# Shaping a nanobody against a Cuniculiplasma tetraphosphatase

The starting design is a 113-residue nanobody (VHH), modelled against the asymmetrical bis(5'-nucleosyl)-tetraphosphatase of Cuniculiplasma. All structures here come from computer models, and every effect on binding is predicted from them, not measured.

Target sequence: MVHESSSGIVIFRRMNEIQFLFLMKKDGNLDFPKGHIEKGENKTDAALRETLEETGIECKIIPGFEEKTDYYFYYDKNNIHKDLTLFLGEVEKNVKVKTSDEHEAYVWLNYDESLKFLKFDNQKNIITKAYNFIKEKLYVENN

Starting nanobody: DVQLQASGGGSVQAGGSLRLSCVASQNIGDNYQIGWYRQVPGSQRERVALIIGDNTILAGSVEGRFTISRDNAKNSIYLQMNNLKPEDSAVYYCRAGRKKDYWGQGTQVTVSS

Modelled complex:
Amino acid sequence: MVHESSSGIVIFRRMNEIQFLFLMKKDGNLDFPKGHIEKGENKTDAALRETLEETGIECKIIPGFEEKTDYYFYYDKNNIHKDLTLFLGEVEKNVKVKTSDEHEAYVWLNYDESLKFLKFDNQKNIITKAYNFIKEKLYVENN
Amino acid sequence: DVQLQASGGGSVQAGGSLRLSCVASQNIGDNYQIGWYRQVPGSQRERVALIIGDNTILAGSVEGRFTISRDNAKNSIYLQMNNLKPEDSAVYYCRAGRKKDYWGQGTQVTVSS
């Protein structure tokens, strides 16, 4: 069993509604900006580095949101157990996104769209938790 | 399962226009990634246009010339192709994807000089 640890950031912006950033792989699957934690790197440093590398975004991690998920897969004749830790970051509505070569495109999705188009239940659970956190702890509505 | 029927291809001179249509066997509404791909013999199939949620993604080579749209009441997906060039000649395939990908049978577009 090979163990890998990754971290990333759930990126959101405030439009008429909350929108989340996803990166699109060539197979059409959506994912968060994330990547492997390198030797000597803590989880937050890795998440910030991978977000910058994959999206061109520099953002600040919002305290109080840290969600972990695990999954298993088979690759290169190995069973792999992967830990993923996701933080939360807010960006301006006009932020520029610049995808790396490994991603075909990026999309902004609201909550309902995120649940429709994310393929895996662990991704849906993370988005639900992020959405609830934003609505309950960060949302300020002007009348 | 979703079945897709593509049509609207044909022969046209450079600078001309064509509108591709793709009819789904059931309601594909906003629950699917919807797109058009094209392929020339000997090459890989490439994405031309995609709708996912409120996002539209166009290949750089067709930006400003092609428009993807849908009509949910008719279970239809369209690709409007304007200012066609010989390099746009290919078989065009529509796609609807969610958990599984469904493909149309393809429709040939030929653009002559």

Residues are numbered sequentially along each chain, not by an antibody scheme.

The nanobody leans mainly on CDR2. Its Leu50 and Ile52 rest against the target's Met24, and Ile52 also reaches Leu30, Val107 and Phe117. Binder Asn55 hydrogen-bonds to the backbone of target Trp108, while binder Ile57 lies on target Ala105. From CDR1, Gln33 meets the target's Phe117 and hydrogen-bonds to its Gly28 backbone. Framework Arg47 forms a salt bridge with target Glu104. This design is the current lead as the rounds begin.

## Round 1: G97I

What happens when CDR3's Gly97 becomes isoleucine? Predicted affinity is higher. The glycine has no lasting contact, whereas isoleucine grazes the target's Met24, Asp27 and Gly28. Binder Arg47 loses its salt bridge to target Glu104, but binder Tyr37 gains a hydrogen bond to that glutamate, and binder Arg95 gains one to the target's Lys26 backbone. The branched side chain may help as much by settling its neighbours as by its own light touch. G97I is carried forward.

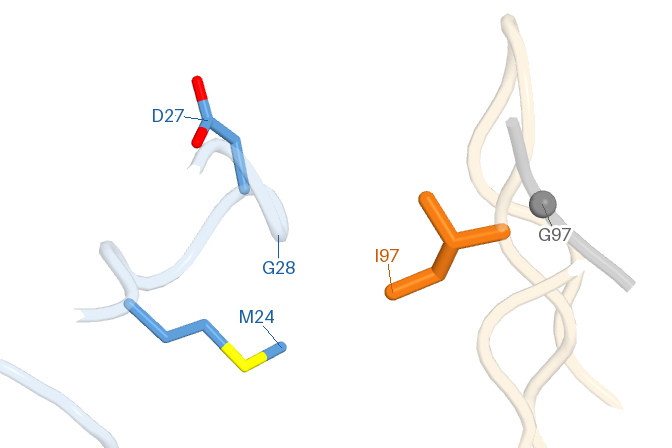
G97I near target Met24, Asp27 and Gly28, with the old side chain gray, the new one orange and target residues blue. The close-ups each come from a single predicted structure, whose polar contacts are dashed; the text counts only contacts that most of the models share.

## Round 2: R95T

How does threonine do in place of CDR3's Arg95? The variant is predicted to bind much more weakly, and the model cannot place it reliably. In the current lead, the arginine hydrogen-bonds to the target's Lys26 backbone and pairs with Glu104. Short, uncharged threonine probably can do neither.

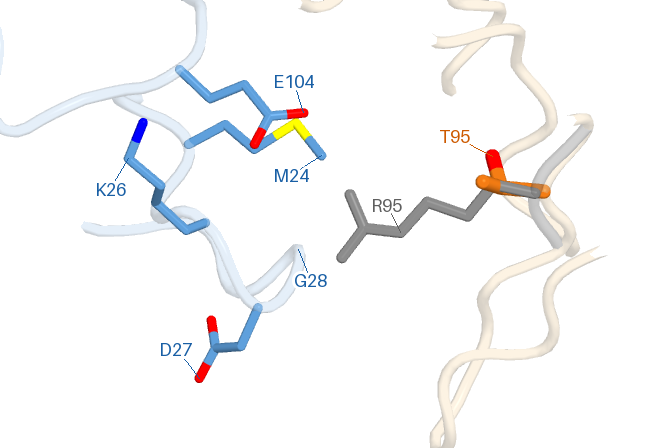
R95T overlaid on the earlier pose, with target Lys26, Asp27 and Glu104.

## Round 3: R98I

And if Arg98, also in CDR3, becomes isoleucine? Predicted affinity is lower. Neither side chain holds a contact with the target, yet binder Arg95 loses its salt bridge to target Glu104. The effect seems indirect, perhaps through loop shape or overall charge, and the contacts do not say which.

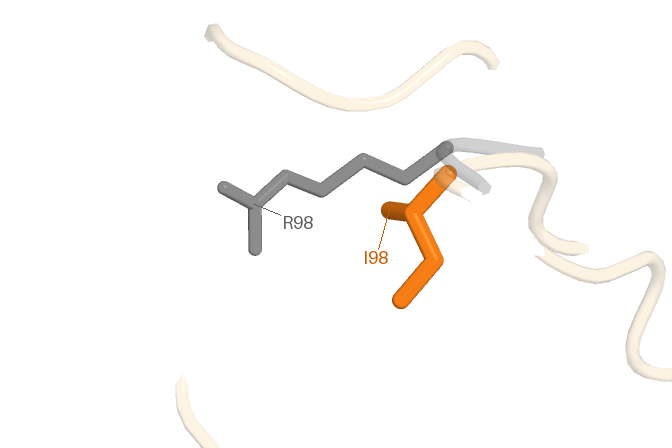
R98I, with no target residue near enough to draw.

## Round 4: G53L

What does leucine do at CDR2's Gly53? Predicted affinity is far lower, with no dependable binding arrangement. The glycine just brushes Glu113 and Phe117 on a target helix. Leucine may need more room than that gap offers, though an uncertain model cannot confirm a clash.

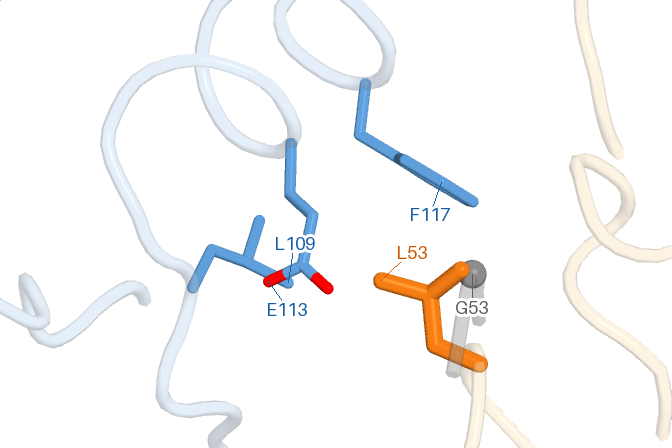
G53L beside target Leu109, Glu113 and Phe117.

## Round 5: N31K

How does the design respond to lysine at CDR1's Asn31? It is predicted to bind far more weakly, and its placement becomes uncertain. The asparagine lies against the target's Lys116, so the change would put like charges side by side. Repulsion is a plausible cause.

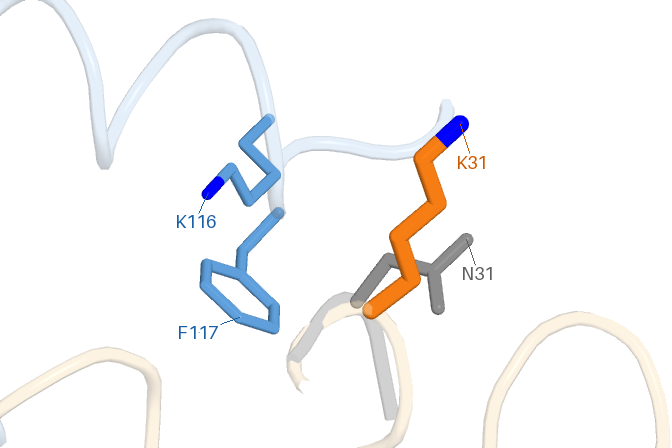
N31K overlaid on the earlier pose, with target Lys116 and Phe117.

## Round 6: G53I and R95S

What follows from isoleucine at binder position 53 together with serine at 95? Predicted affinity is much lower, and no trustworthy complex emerges. Isoleucine adds bulk by the target's Glu113 and Phe117, while serine removes the arginine that reaches Lys26 and Glu104. Shortening Arg95 is already costly alone, so this pair says little about isoleucine.

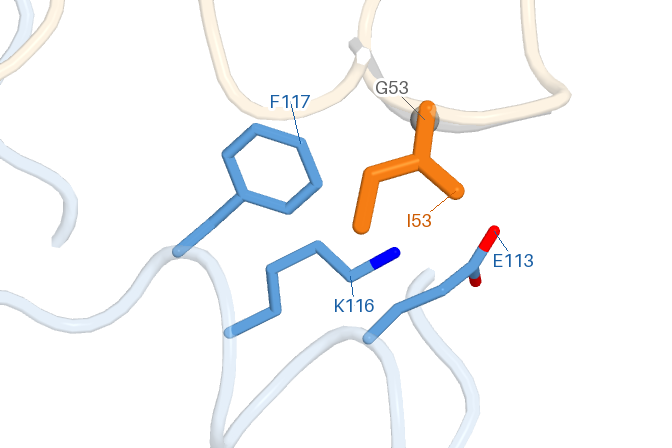
G53I overlaid on the earlier pose, with target Glu113, Lys116 and Phe117.

## Round 7: I97V

What comes of trimming the binder's Ile97 to valine? The design is predicted to bind more weakly. Valine still skims the target's Asp27 but no longer reaches Met24 or Gly28, and the salt bridge from binder Arg95 to target Glu104 disappears. Isoleucine's extra carbon seems to supply useful reach, so Ile97 stays.

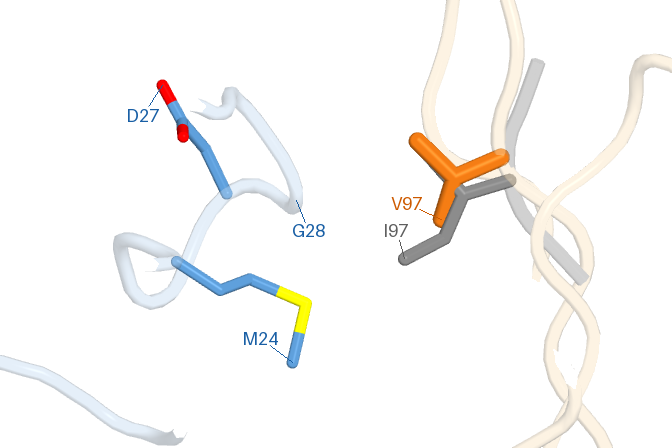
I97V near target Met24, Asp27 and Gly28.

## Round 8: R95T and I97L

How do threonine at 95 and leucine at 97 fare together in CDR3? Predicted affinity is far lower, and the model finds no convincing fit. Arg95's links to target Lys26 and Glu104 are again removed. That change alone gives a large loss in round 2, so leucine cannot be judged, except that it offers no rescue.

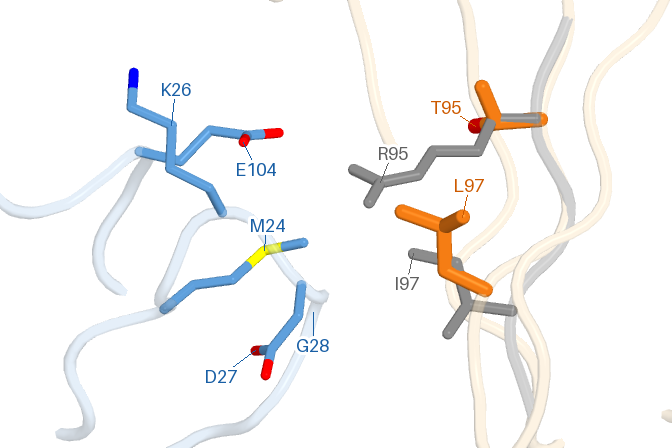
R95T and I97L overlaid on the earlier pose, with target Met24, Lys26, Asp27, Gly28 and Glu104.

## Round 9: I57W

What if CDR2's Ile57 becomes tryptophan? The nanobody is predicted to bind more tightly. Isoleucine rests on the target's Ala105 and Val107, whereas tryptophan covers Ala105 and Tyr106. Its broad ring plausibly suits this stretch, where a loop runs into a strand.

The framework adjusts too. Binder Glu46 meets target His103, and binder Arg47 trades a hydrogen bond to the target's Glu104 backbone for one to the Lys25 backbone, while settling against Met24. Binder Tyr37 lets go of Glu104. I57W joins G97I in the current lead.

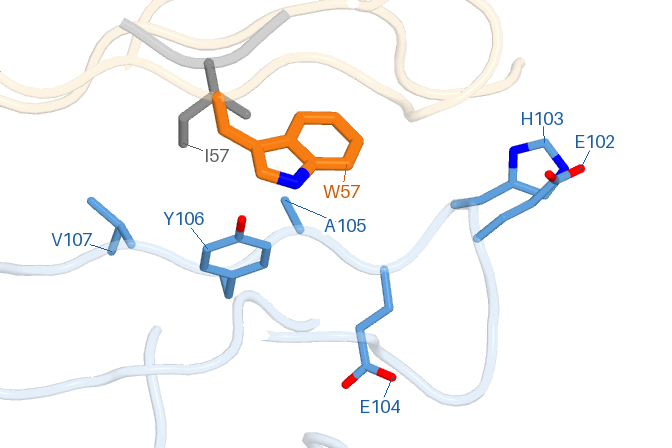
I57W with target His103, Glu104, Ala105, Tyr106 and Val107.

## Round 10: Q33E and W57I

What is the effect of glutamate at CDR1's Gln33, with Trp57 returned to isoleucine? Predicted affinity is much lower, and the nanobody shifts. Glutamine lies against the target's Met24 and Phe117 and hydrogen-bonds to the Gly28 backbone, but glutamate keeps only a faint touch on Phe117. It lacks glutamine's hydrogen-bond donor, which may matter here.

Ile57 contacts target Met24, Ala105 and Val107, and the new links from binder Glu46 to target His103 and from binder Arg47 to target Lys25 vanish. Both changes may contribute to the loss.

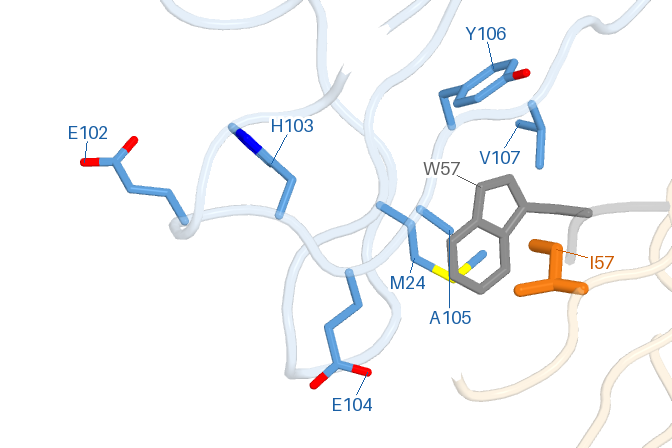
W57I with target Met24, Ala105, Tyr106 and Val107.

## Round 11: N31P and L50M

What about proline at 31 in CDR1 and methionine at 50 in CDR2? Predicted affinity is essentially unchanged. Proline sits more snugly than asparagine against the target's Lys116 and Phe117, as does neighbouring binder Asp30. Methionine keeps leucine's contact with target Met24, while binder Asp54 loses its backbone hydrogen bond to target Glu113. Gains and losses may cancel, and neither change is kept.

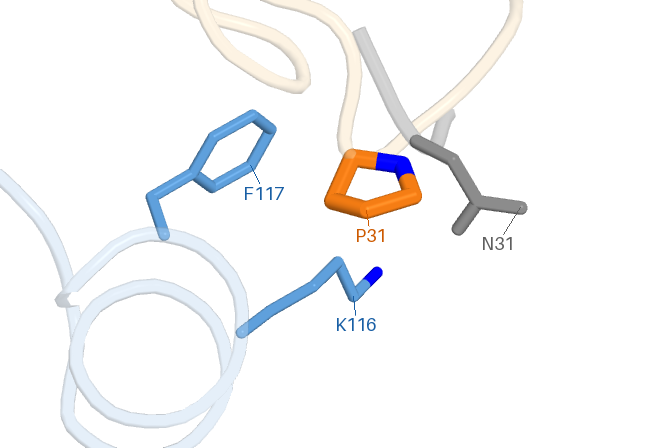
N31P beside target Lys116 and Phe117.

## Round 12: N55Y

How does tyrosine fare at CDR2's Asn55? This variant is predicted to bind much more weakly. Asparagine hydrogen-bonds to the target's Glu113 and Trp108 backbone. Tyrosine spreads along Tyr106, Val107 and Trp108 without making those bonds, and binder Glu46 leaves target His103. Extra surface contact apparently cannot replace a small, well-placed polar group.

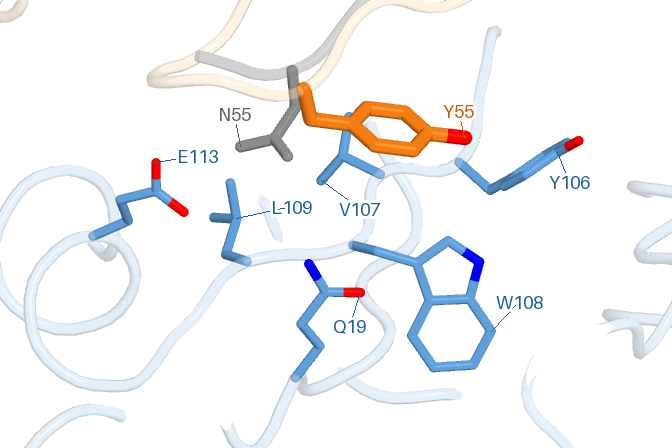
N55Y with target Tyr106, Val107, Trp108 and Glu113.

## Round 13: N31Q and Q33H

What happens with glutamine at 31 and histidine at 33 in CDR1? Predicted affinity is far lower, and the binding geometry is unresolved. In the current lead, Asn31 skims target Lys116 and Phe117, while Gln33 bonds to the target's Gly28 backbone. Histidine's rigid ring may be unable to keep that bond, but the two changes are not separated.

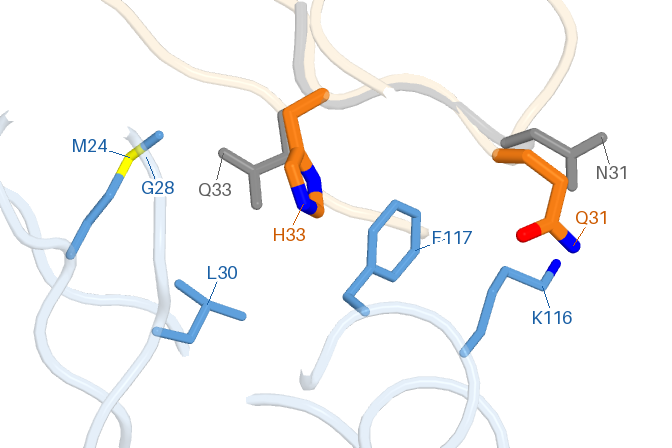
Q33H and N31Q overlaid on the earlier pose, with target Met24, Gly28, Lys116 and Phe117.

## Round 14: G53Y

What does tyrosine do at the binder's Gly53? Predicted affinity is much lower, and the nanobody docks differently. Glycine sits by the target's Glu113 and Phe117, but tyrosine ends up against Asp27 and Gly28. The move suggests that the original site cannot hold so large a ring.

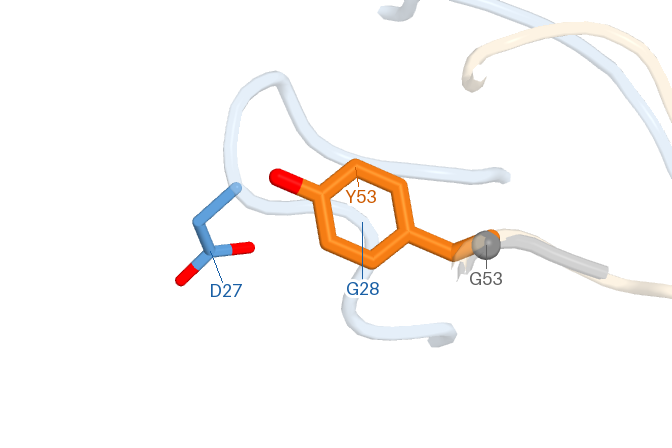
G53Y near target Asp27 and Gly28, with the old binder laid onto the new pose.

## Round 15: L50I and G53V

How do isoleucine at 50 and valine at 53 work together in CDR2? The design is predicted to bind more tightly. Ile50 retains the contact with target Met24, and Val53 nestles against target Glu113 and Phe117. Compact valine may fill a gap too small for leucine or tyrosine, although neither change is tested alone.

Binder Ile52 now reaches target Leu109, and binder Arg47 bonds to the target's Met24 backbone. Binder Asp54 loses its backbone hydrogen bond to target Glu113 but also escapes that residue's like charge, and binder Asn55 releases the target's Trp108 backbone. Both changes enter the current lead.

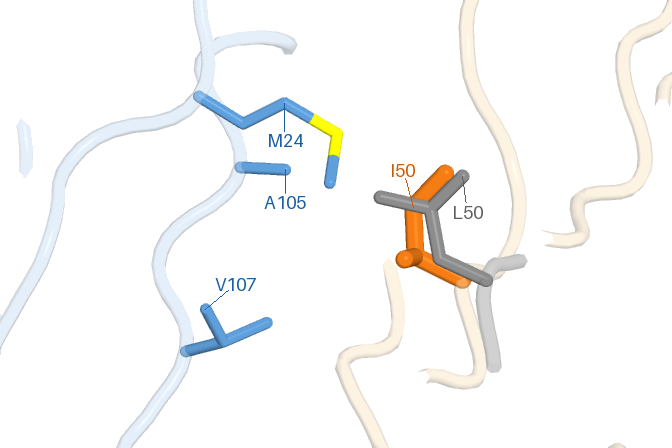
L50I with target Met24, Ala105 and Val107.

## Round 16: R95Y and I97Y

What results from tyrosines at both 95 and 97 in CDR3? Predicted affinity is far lower, and the modelled complex is unreliable. The pair replaces Arg95, which bonds to the target's Lys26 backbone, and Ile97, which grazes Asp27 and Gly28. Losing the arginine or crowding this target loop could each be responsible.

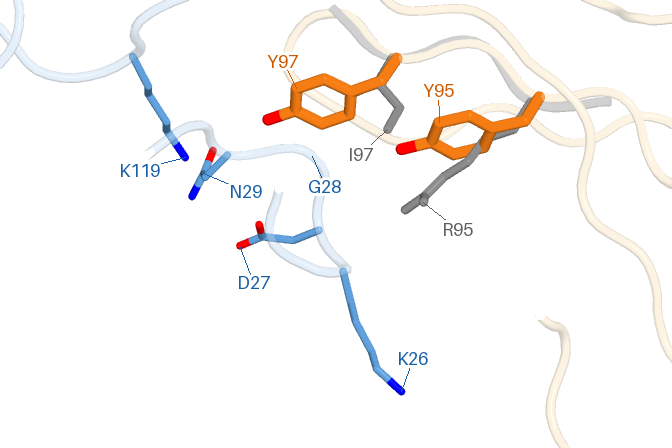
I97Y and R95Y overlaid on the earlier pose, with target Lys26, Asp27 and Gly28.

## Round 17: D30P and I50Y

How does the design take proline at 30 in CDR1 and tyrosine at 50 in CDR2? It is predicted to bind far more weakly, with no well-defined position on the target. Asp30 only brushes target Lys116 and Phe117, while Ile50 rests on target Met24. Proline could distort CDR1 and tyrosine could overfill the space by Met24, but their effects cannot be told apart.

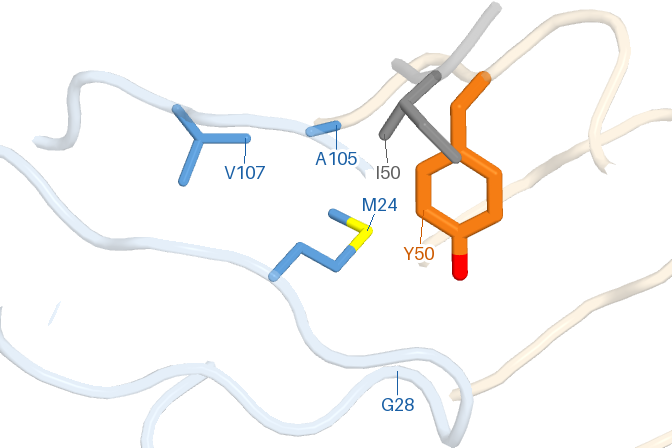
I50Y overlaid on the earlier pose, with target Met24, Gly28, Ala105 and Val107.

## The resulting design

The best design overall is that of round 15, carrying L50I, G53V, I57W and G97I. Its predicted affinity is much higher than the starting design's, and its interface is modelled with confidence.

Final nanobody: DVQLQASGGGSVQAGGSLRLSCVASQNIGDNYQIGWYRQVPGSQRERVAIIIVDNTWLAGSVEGRFTISRDNAKNSIYLQMNNLKPEDSAVYYCRAIRKKDYWGQGTQVTVSS

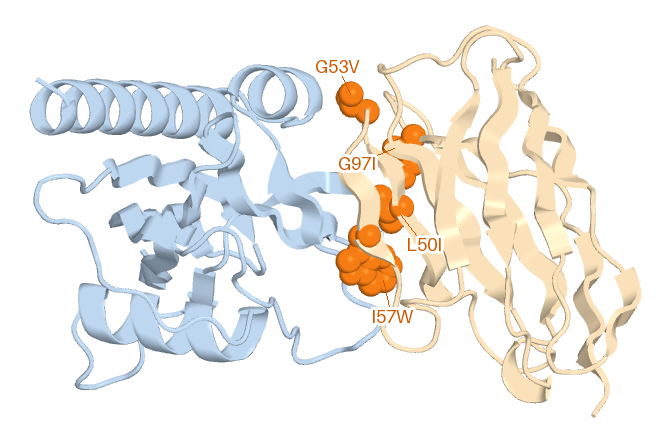
The whole final complex, with the target pale blue, the binder pale orange and side chains that differ from the start as orange spheres.

## What this target wants from a binder

The predictions favor a nonpolar core of binder Ile50, Ile52 and Val53 over the target's Met24, Val107, Leu109 and Phe117, with support for Ile50 and Val53 coming only as a pair. They prefer broad tryptophan at binder position 57, along target His103 to Tyr106, and isoleucine over glycine or valine at 97, beside target Asp27 and Gly28.

Around that core, they favor keeping the binder's polar anchors: Gln33 to the target's Gly28 backbone, Asn55 to Glu113 and Arg95 to the Lys26 backbone. Framework Glu46 and Arg47 add hydrogen bonds around target His103, Met24 and Lys25, though neither is varied.

The models argue against leucine or tyrosine at binder position 53, tyrosine at 55 and lysine at 31, opposite target Lys116. Every variant that replaces Arg95 or Gln33 has much lower predicted affinity, though Gln33 is never changed alone. Even Arg98, with no steady contact of its own, is predicted to serve better than isoleucine.